# Mutating a minibinder against a Rhizobium DUF982 domain-containing protein

The target is a DUF982 domain-containing protein from Rhizobium.

Target sequence: MNWHRSDNFAPLILVFHGQQKYRQIRSLRQMAEVLIAAWPSFDGEEYLTAAKICLDAHLGTCSVNEARIALIRAAAEANIPVITVVPAICDEQSSIVEGGASLVKGVHSA

Starting minibinder sequence: SDEIEERFLEFLYNADDYEELYEELLRLIRRAGKPEFRIILRMVLLMIFKIIDSGDVSDPEAREILRELRNLFDELMRAVKEERKRKKA

In silico complex, binder last:
């Protein structure tokens, strides 16, 4: 029985500066941890939305995938590059090309 | 500012009673000015994270406190967003 899957989502890699270059996020707990400990600012609109949705997902009033999407938006707001990992991390070459080109707005559309 | 967060972290570390910790959080919010809402928002998130990490979320009492924290978080979010709008204007 996979009741732990309700708290897990398809992995993301967030690329922070100043420490290890990337952190893999695949659960509501890991999402909360980076929002509290690693975020550059606490007053972004997408940041606050992601924190709220993370709580709501933990309480079961919204889906874990909604929390994942909200984290991606908060990362974009903070200029933190995101690599989507489920199909691309299985092929490390794809994470360089595919993740950077298609999902990281700040890098491609500038 | 830093003193408020430090006091709260001390309570968070030592408290066995989340209801008592919640009451202390409400006291701090009542004393806080608008610039301090961002610090209190962080303390609310820390408390939420602590309860979640403890594995107590199936406990009816813990769930009730999490609902109260969610309502408080919504109120603080509005205050932070309004302050941010004023700075842009």
């Amino acid at each position: 029985m996979n009741w732990h899957r309700s708290d897990n989502f398809a992995p993301l890699i967030l690329v922070f500066h100043g420490q290890q270059k990337y952190r893999q996020i695949r659960s509501l707990r890991q999402m909360a941890e980076v929002l509290i400990a690693a975020w550059p600012s606490f007053d972004g609109e997408e940041y606050l939305t992601a924190a709220k949705i993370c709580l709501d997902a933990h309480l079961g009033t919204c889906s874990v995938n909604e929390a994942r999407i909200a984290l991606i938006r908060a990362a974009a707001e903070a200029n933190i590059p995101v690599i989507t990992v489920v199909p691309a991390i299985c092929d490390e070459q794809s994470s360089i090309v595919e993740g950077g080109a298609s999902l990281v707005k700040g890098v491609h559309s500038a | 500012s830093d003193e408020i967060e430090e006091r709260f972290l001390e309570f968070l570390y030592n408290a066995d009673d989340y209801e008592e910790l919640y009451e202390e959080l409400l006291r701090l919010i009542r004393r806080a000015g608008k610039p301090e809402f961002r610090i209190i928002l962080r303390m609310v998130l820390l408390m939420i994270f602590k309860i979640i990490d403890s594995g107590d979320v199936s406990d009816p009492e813990a769930r009730e406190i999490l609902r109260e924290l969610r309502n408080l978080f919504d109120e603080l979010m509005r205050a932070v967003k309004e302050e941010r709008k004023r700075k842009k204007a």

All structures here are computed, and every binding outcome is a prediction drawn from a modeled interface, not a measurement.

## p.Val57Tyr and p.Asp74Asn

Consider p.Val57Tyr with p.Asp74Asn. Relative to the baseline (the best binder so far, here the starting one), predicted affinity is essentially neither raised nor lowered.

In a binder loop, Val57 grazes target His58, whereas Tyr57 grazes target Trp3 and Asp7. On helix 4, the neutral Asn74 gives up the salt bridge from Asp74 to target Lys52. A new bridge from binder Arg38 to target Asp43 may compensate. Neither mutation is kept.

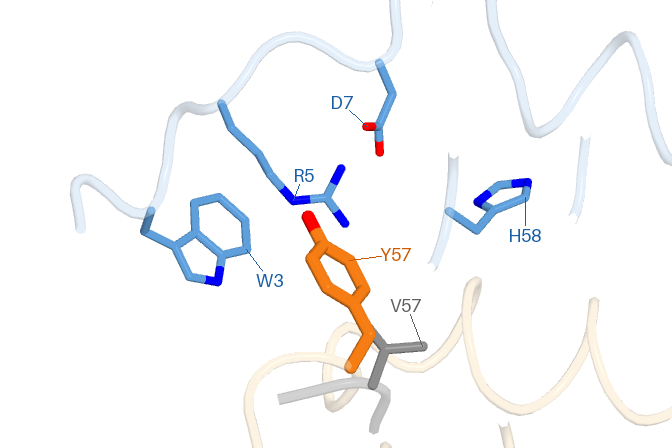
The site of p.Val57Tyr near target Trp3, Asp7 and His58, with the old side chain gray, the new one orange and target residues blue. These views use one predicted model apiece and draw its polar contacts as dashes; the description keeps to bonds found in a majority of the models.

## p.Ile48Phe and p.Phe49Trp

Compared with the baseline, the binder carrying p.Ile48Phe and p.Phe49Trp shows a predicted gain in affinity.

Both side chains lie on helix 3. Phe48 retains the isoleucine's contact with target Leu55 and adds His58. Trp49 still covers target Ala32, Glu33 and Ile36, and also reaches Arg29. Binder Arg63 gains a hydrogen bond to the backbone of target Leu59. The larger aromatic side chains plausibly bury more surface, though their shares cannot be separated. Both enter the baseline.

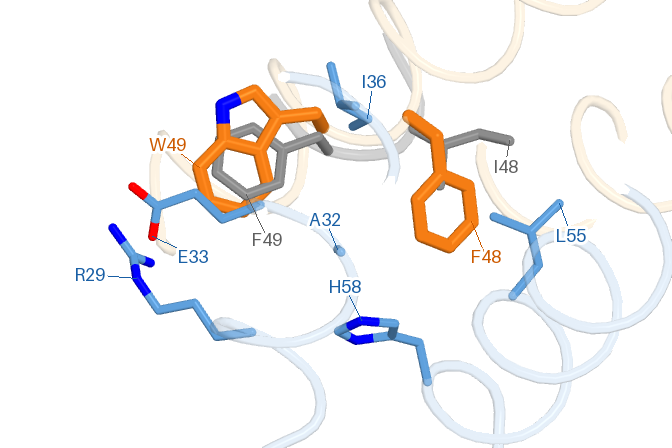
p.Ile48Phe and p.Phe49Trp beside target Arg29, Ala32, Glu33, Ile36, Leu55 and His58.

## p.Phe48Ile and p.Arg63Tyr

The complex formed with the binder bearing p.Phe48Ile and p.Arg63Tyr is likely looser than with the baseline.

Returning to Ile48 preserves contact with target Leu55 but forfeits His58. On helix 4, Tyr63 rests against target Leu59 without the arginine's backbone hydrogen bond. Either loss could matter, and the baseline stands.

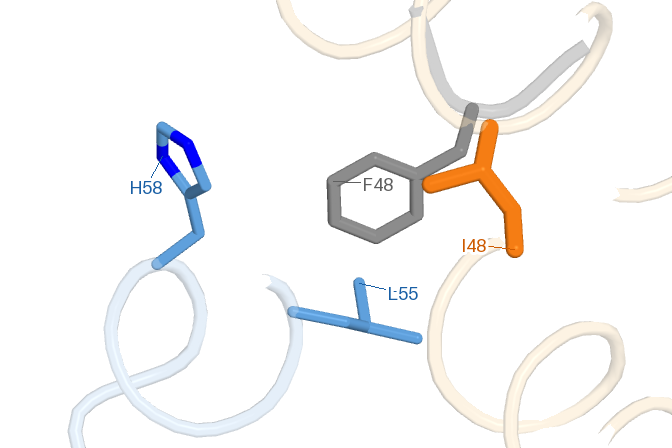
p.Phe48Ile next to target Leu55 and His58.

## p.Asp53Ala and p.Arg70Tyr

Consider p.Asp53Ala with p.Arg70Tyr. Relative to the baseline, predicted affinity is lowered.

Asp53 on helix 3 normally pairs with target Arg29. Arg70 on helix 4 pairs with target Asp56 and lies along Leu55 and Leu59, albeit near the like charge of Lys52. Neutral replacements can form neither salt bridge, which may explain the decline, but the variant's placement is too uncertain to read new contacts. It is set aside.

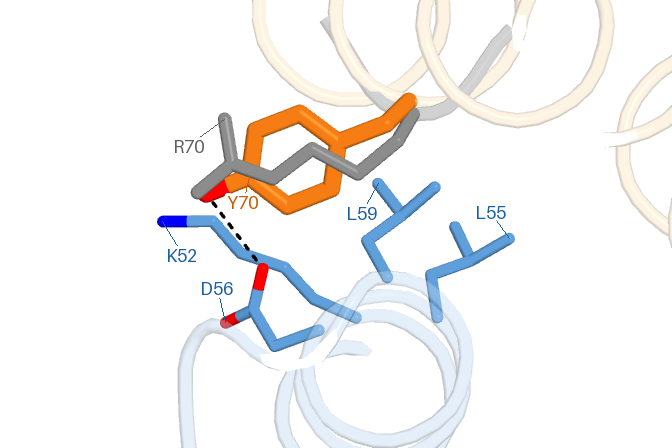
p.Arg70Tyr with target Lys52, Leu55, Asp56 and Leu59.

## p.Leu45Gln and p.Arg63Ile

Compared with the baseline, the binder carrying p.Leu45Gln and p.Arg63Ile shows a predicted loss of affinity.

Leu45 on helix 3 sits against target Ile36 and Tyr47. Gln45 hydrogen-bonds to that tyrosine but leaves the isoleucine, probably a poor trade on a greasy surface. Ile63 only brushes target Leu59 and cannot supply the arginine's hydrogen bond. Neither is retained.

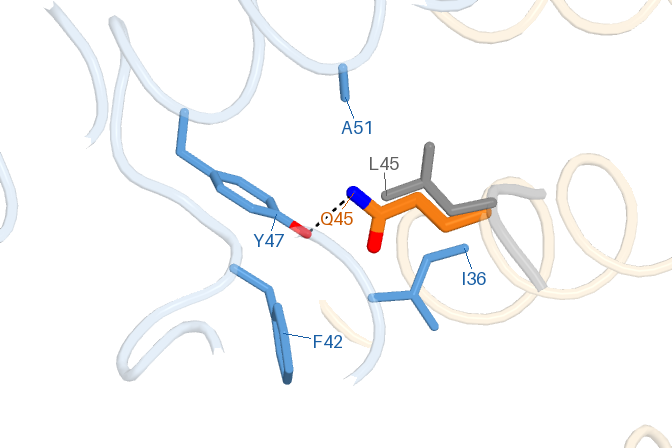
p.Leu45Gln among target Ile36, Phe42, Tyr47 and Ala51.

## p.Phe11Arg and p.Ile65Leu

The complex formed with the binder bearing p.Phe11Arg and p.Ile65Leu is likely tighter than with the baseline.

Neither position, on helices 1 and 4 respectively, touches the target consistently before or after. Binder Trp49 does gain contact with target Cys54 and Leu55, so a shift in seating is possible, but no direct contact of the mutated residues explains the result. Both mutations are carried forward.

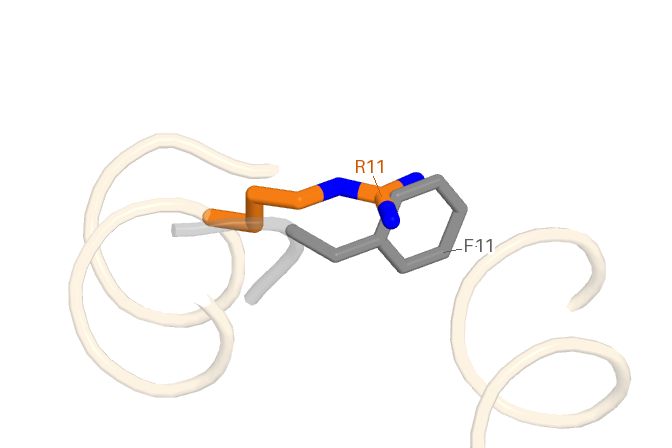
p.Phe11Arg, with no target residue near enough to draw.

## p.Phe73Arg and p.Met77Ile

Consider p.Phe73Arg with p.Met77Ile. Relative to the baseline, predicted affinity is sharply lowered.

These residues sit one turn apart on helix 4, Phe73 against target Ala51, Lys52 and Leu55, and Met77 against target Leu48 and Lys52. The variant has no reliable modeled arrangement. Arginine would put a positive charge on a largely nonpolar patch beside a lysine, a plausible penalty, though Ile77 may contribute too. The baseline is unchanged.

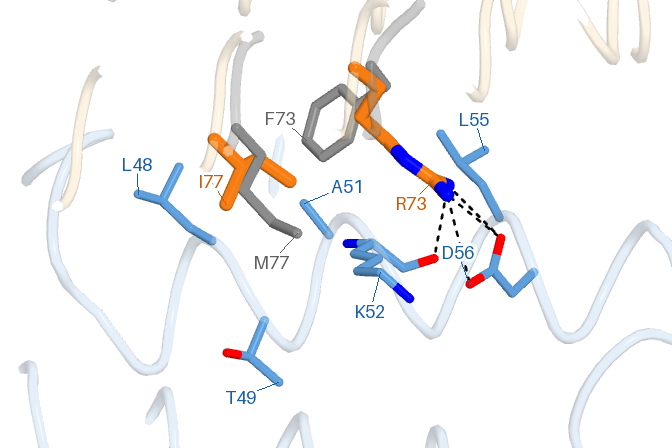
p.Phe73Arg and p.Met77Ile with target Leu48, Ala51, Lys52 and Leu55.

## p.Leu45Ile and p.Arg84Val

Compared with the baseline, the binder carrying p.Leu45Ile and p.Arg84Val shows a predicted loss of affinity.

Leu45 now spans target Ile36, Ala51 and Leu55. Isoleucine, which branches closer to the backbone, reaches only Ile36, suggesting that shape matters as well as hydrophobicity. On helix 4, Val84 loses the arginine's salt bridge and backbone hydrogen bond to target Asp43. Binder Arg70 also comes near the like-charged target Lys52. Both mutations are dropped.

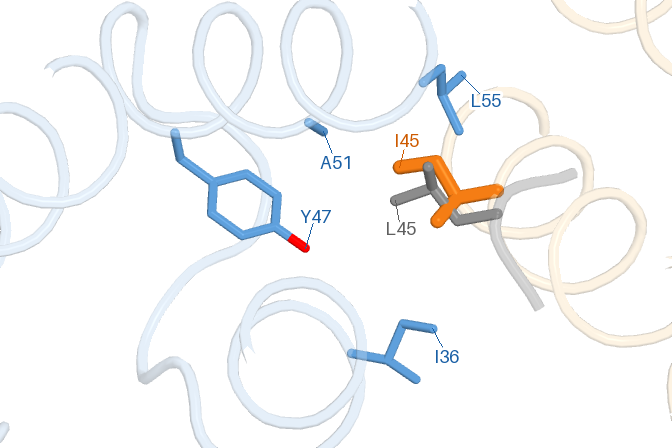
p.Leu45Ile amid target Ile36, Tyr47, Ala51 and Leu55.

## p.Ile52Pro and p.Met77Ile

The complex formed with the binder bearing p.Ile52Pro and p.Met77Ile is likely much looser than with the baseline.

Contacts explain little here: Pro52 still meets target His58, and Ile77 still meets target Leu48 and Lys52. Proline lacks the amide hydrogen that helical bonding needs, so it may strain helix 3. However, Ile77 also appears in the preceding variant with Arg73 and remains a suspect. Neither is kept.

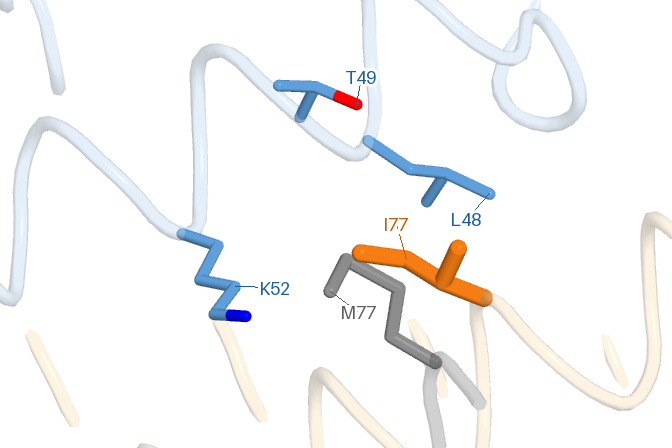
p.Met77Ile facing target Leu48, Thr49 and Lys52.

## p.Phe48Tyr and p.Trp49Phe

Consider p.Phe48Tyr with p.Trp49Phe. Relative to the baseline, predicted affinity is greatly lowered.

Tyr48 hydrogen-bonds to target His58 and picks up Ala32 but leaves Leu59. Trp49 has been spanning target Leu28, Arg29, Ala32, Cys54, Leu55 and His58, whereas Phe49 meets just Ala32 and Ile36. The bridge from binder Arg38 to target Asp43 also disappears. The new hydrogen bond and peripheral contacts with target Trp3 apparently cannot offset these losses, and the baseline stays.

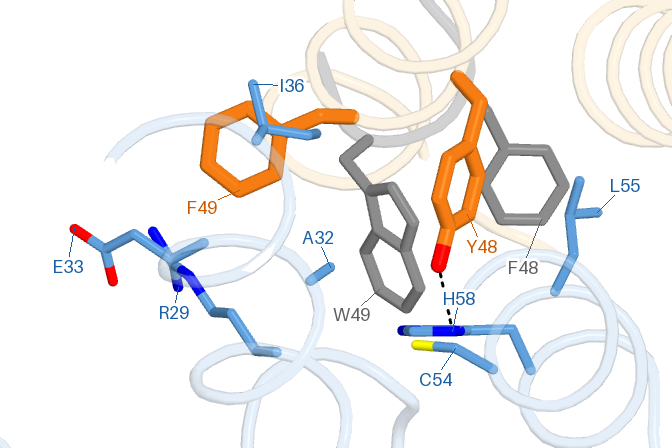
p.Phe48Tyr and p.Trp49Phe with target Arg29, Ala32, Ile36, Cys54, Leu55 and His58.

## p.Arg42Asp and p.Met77Ala

Compared with the baseline, the binder carrying p.Arg42Asp and p.Met77Ala shows a large predicted loss of affinity.

Arg42 on helix 3 only skims target Ile36, but aspartate reverses its charge. Alanine is probably too short to replace Met77 against target Leu48 and Lys52. The model cannot place this variant with confidence, so both explanations are tentative. It is discarded.

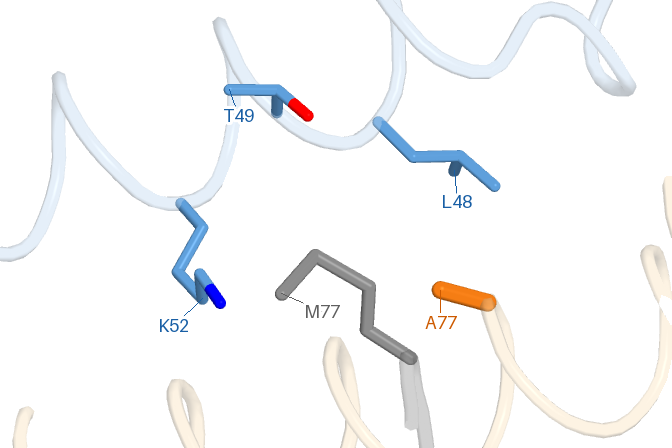
p.Met77Ala opposite target Leu48, Thr49 and Lys52.

## p.Asp53Thr and p.Leu66Val

The complex formed with the binder bearing p.Asp53Thr and p.Leu66Val is likely far looser than with the baseline.

Thr53 loses the salt bridge to target Arg29 and finds no lasting partner. On helix 4, Val66 contacts target Leu59 more fully than Leu66 does, yet binder Trp49 loses target Cys54 and Leu55. The bridge may help seat the nearby tryptophan, although the valine could also be responsible. Neither mutation is adopted.

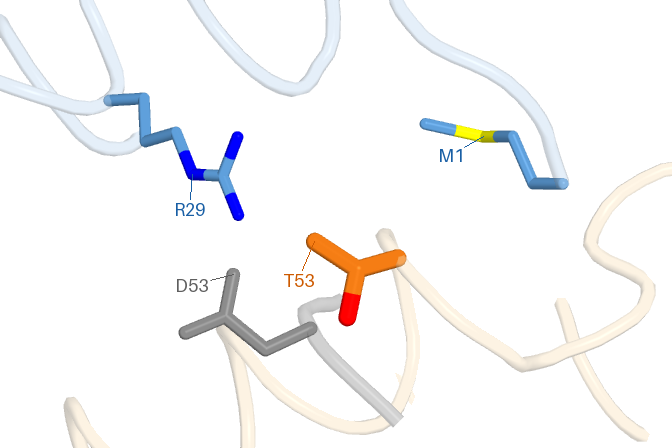
p.Asp53Thr near target Met1 and Arg29.

## p.Arg42Thr and p.Asp53Val

Consider p.Arg42Thr with p.Asp53Val. Relative to the baseline, predicted affinity is steeply lowered.

No dependable geometry emerges. Valine cannot replace the aspartate's bridge to target Arg29, and threonine shortens the side chain that skims target Ile36. Both newcomers are beta-branched, a shape that helices tend to disfavor. The baseline keeps Arg42 and Asp53.

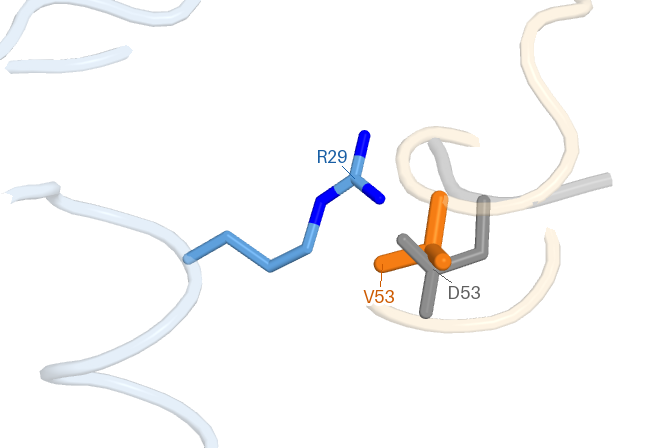
p.Asp53Val near target Arg29, with the variant laid onto the earlier design's pose.

## p.Arg38Pro and p.Met43Leu

Compared with the baseline, the binder carrying p.Arg38Pro and p.Met43Leu shows a predicted gain in affinity.

Pro38 stays against target Asp43 but gives up the arginine's salt bridge, and binder position 43 has no regular target contact with either side chain. The contacts therefore do not explain the gain. Position 38 lies early in helix 3, where proline is generally easier to accommodate, and leucine might improve the binder's internal packing. Both join the baseline.

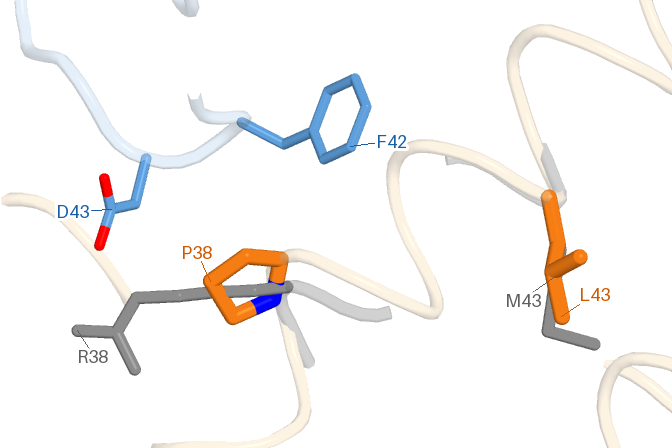
p.Arg38Pro and p.Met43Leu with target Phe42 and Asp43.

## p.Val57Leu and p.Lys81Thr

The complex formed with the binder bearing p.Val57Leu and p.Lys81Thr is likely looser than with the baseline.

Loop position 57 makes no sustained target contact in either form. On helix 4, Lys81 lies along target Glu45 and Leu48 and hydrogen-bonds to Thr49, while the shorter Thr81 merely grazes Glu45. The bridge from binder Asp74 to target Lys52 also goes. Lost reach at position 81 seems the likelier cause, and the variant is left behind.

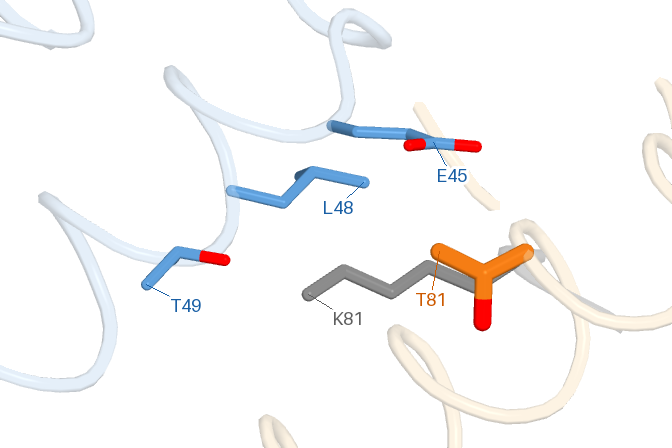
p.Lys81Thr beside target Glu45, Leu48 and Thr49.

## p.Leu45Met and p.Arg67Ile

Consider p.Leu45Met with p.Arg67Ile. Relative to the baseline, predicted affinity is raised.

Met45 holds target Ile36 and Ala51, though it lets go of Leu55, and its flexible nonpolar chain may fit this spot comfortably. On helix 4, Ile67 settles against target Leu59, which Arg67 hardly reaches. That hydrophobic pairing is an appealing explanation, but it is not tested alone. Both mutations enter the baseline.

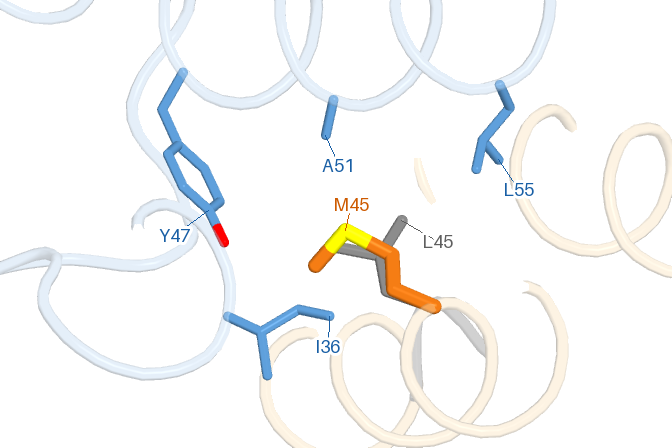
p.Leu45Met among target Ile36, Tyr47, Ala51 and Leu55.

## p.Met45Glu and p.Arg70Ile

Compared with the baseline, the binder carrying p.Met45Glu and p.Arg70Ile shows a large predicted loss of affinity.

Glu45 keeps target Ile36 and hydrogen-bonds to Tyr47, but loses Ala51 and brings a charge into nonpolar surroundings. Ile70 touches target Lys52, Leu55, Asp56 and Leu59, yet cannot form the salt bridge to Asp56. Binder Pro38, Trp49 and Val80 each lose a contact too. Mismatched chemistry probably outweighs the added touches, and the baseline stands.

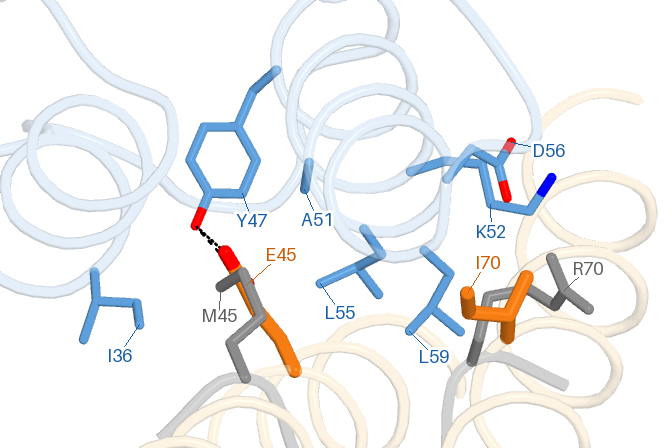
p.Met45Glu and p.Arg70Ile with target Ile36, Tyr47, Ala51, Lys52, Asp56 and Leu59.

## p.Leu46Phe and p.Phe48Ala

The complex formed with the binder bearing p.Leu46Phe and p.Phe48Ala is likely much looser than with the baseline.

On helix 3, Phe46 meets target Ile36 just as leucine does. Ala48 retains target Leu55 but loses His58 and Leu59. Binder Arg42 also loses its hydrogen bond to the backbone of target Ile36, while binder Pro38 and Trp49 part from target Phe42 and Leu28 respectively. Removing the ring at position 48 probably leaves a gap, though Phe46 may also disturb the fit. Neither is kept.

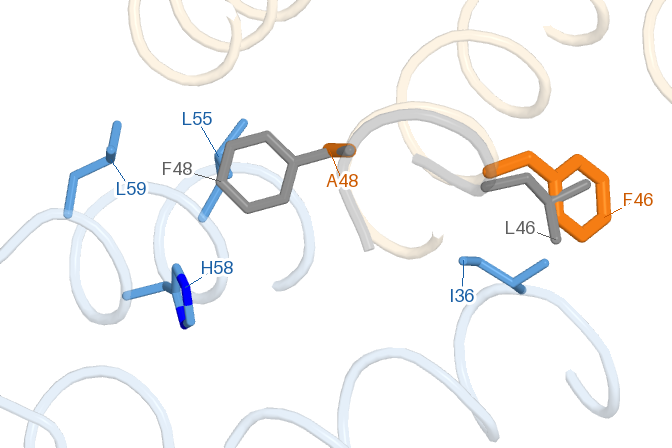
p.Leu46Phe and p.Phe48Ala with target Ile36, Leu55, His58 and Leu59.

## The resulting design

The best design carries p.Phe11Arg, p.Arg38Pro, p.Met43Leu, p.Leu45Met, p.Ile48Phe, p.Phe49Trp, p.Ile65Leu and p.Arg67Ile. It is predicted to bind far better than the starting binder, and its interface is modeled with confidence.

Final sequence: SDEIEERFLERLYNADDYEELYEELLRLIRRAGKPEFPIILRLVMLMFWKIIDSGDVSDPEARELLIELRNLFDELMRAVKEERKRKKA

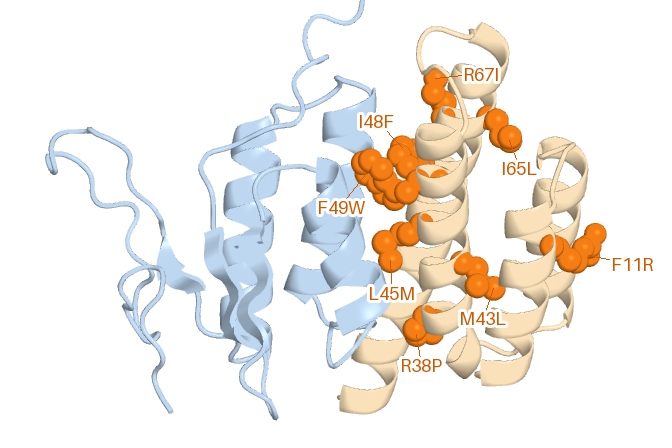
The whole final complex, with the target pale blue, the binder pale orange and side chains that differ from the start as orange spheres.

## What this target wants from a binder

The predictions favor a hydrophobic center carried by binder helices 3 and 4, although mutations always come in pairs, so each preference is an inference. Large aromatics suit positions 48 and 49: phenylalanine against target Leu55, His58 and Leu59, and tryptophan reaching from target Leu28 and Ala32 across to Cys54 and Leu55. Position 45 favors methionine or leucine against target Ile36 and Ala51. On helix 4, Ile67 covers target Leu59, while Phe73 and Met77 cover the stretch from target Leu48 to Leu55.

Around this center, the predictions favor complementary charges, especially binder Asp53 with target Arg29 and binder Arg70 with target Asp56. Long basic side chains also suit binder positions 42, 63 and 84, which hydrogen-bond to the target backbone, and position 81, beside target Glu45. The bridges from binder Arg38 and Asp74 appear more expendable.

The modeled outcomes argue against polar or beta-branched residues at binder position 45, smaller side chains at 48, 49 or 77, a charge at 73, proline at 52, and neutral replacements at 53 or 70. Here, variants that gain a hydrogen bond while giving up nonpolar contact are consistently predicted to bind more weakly.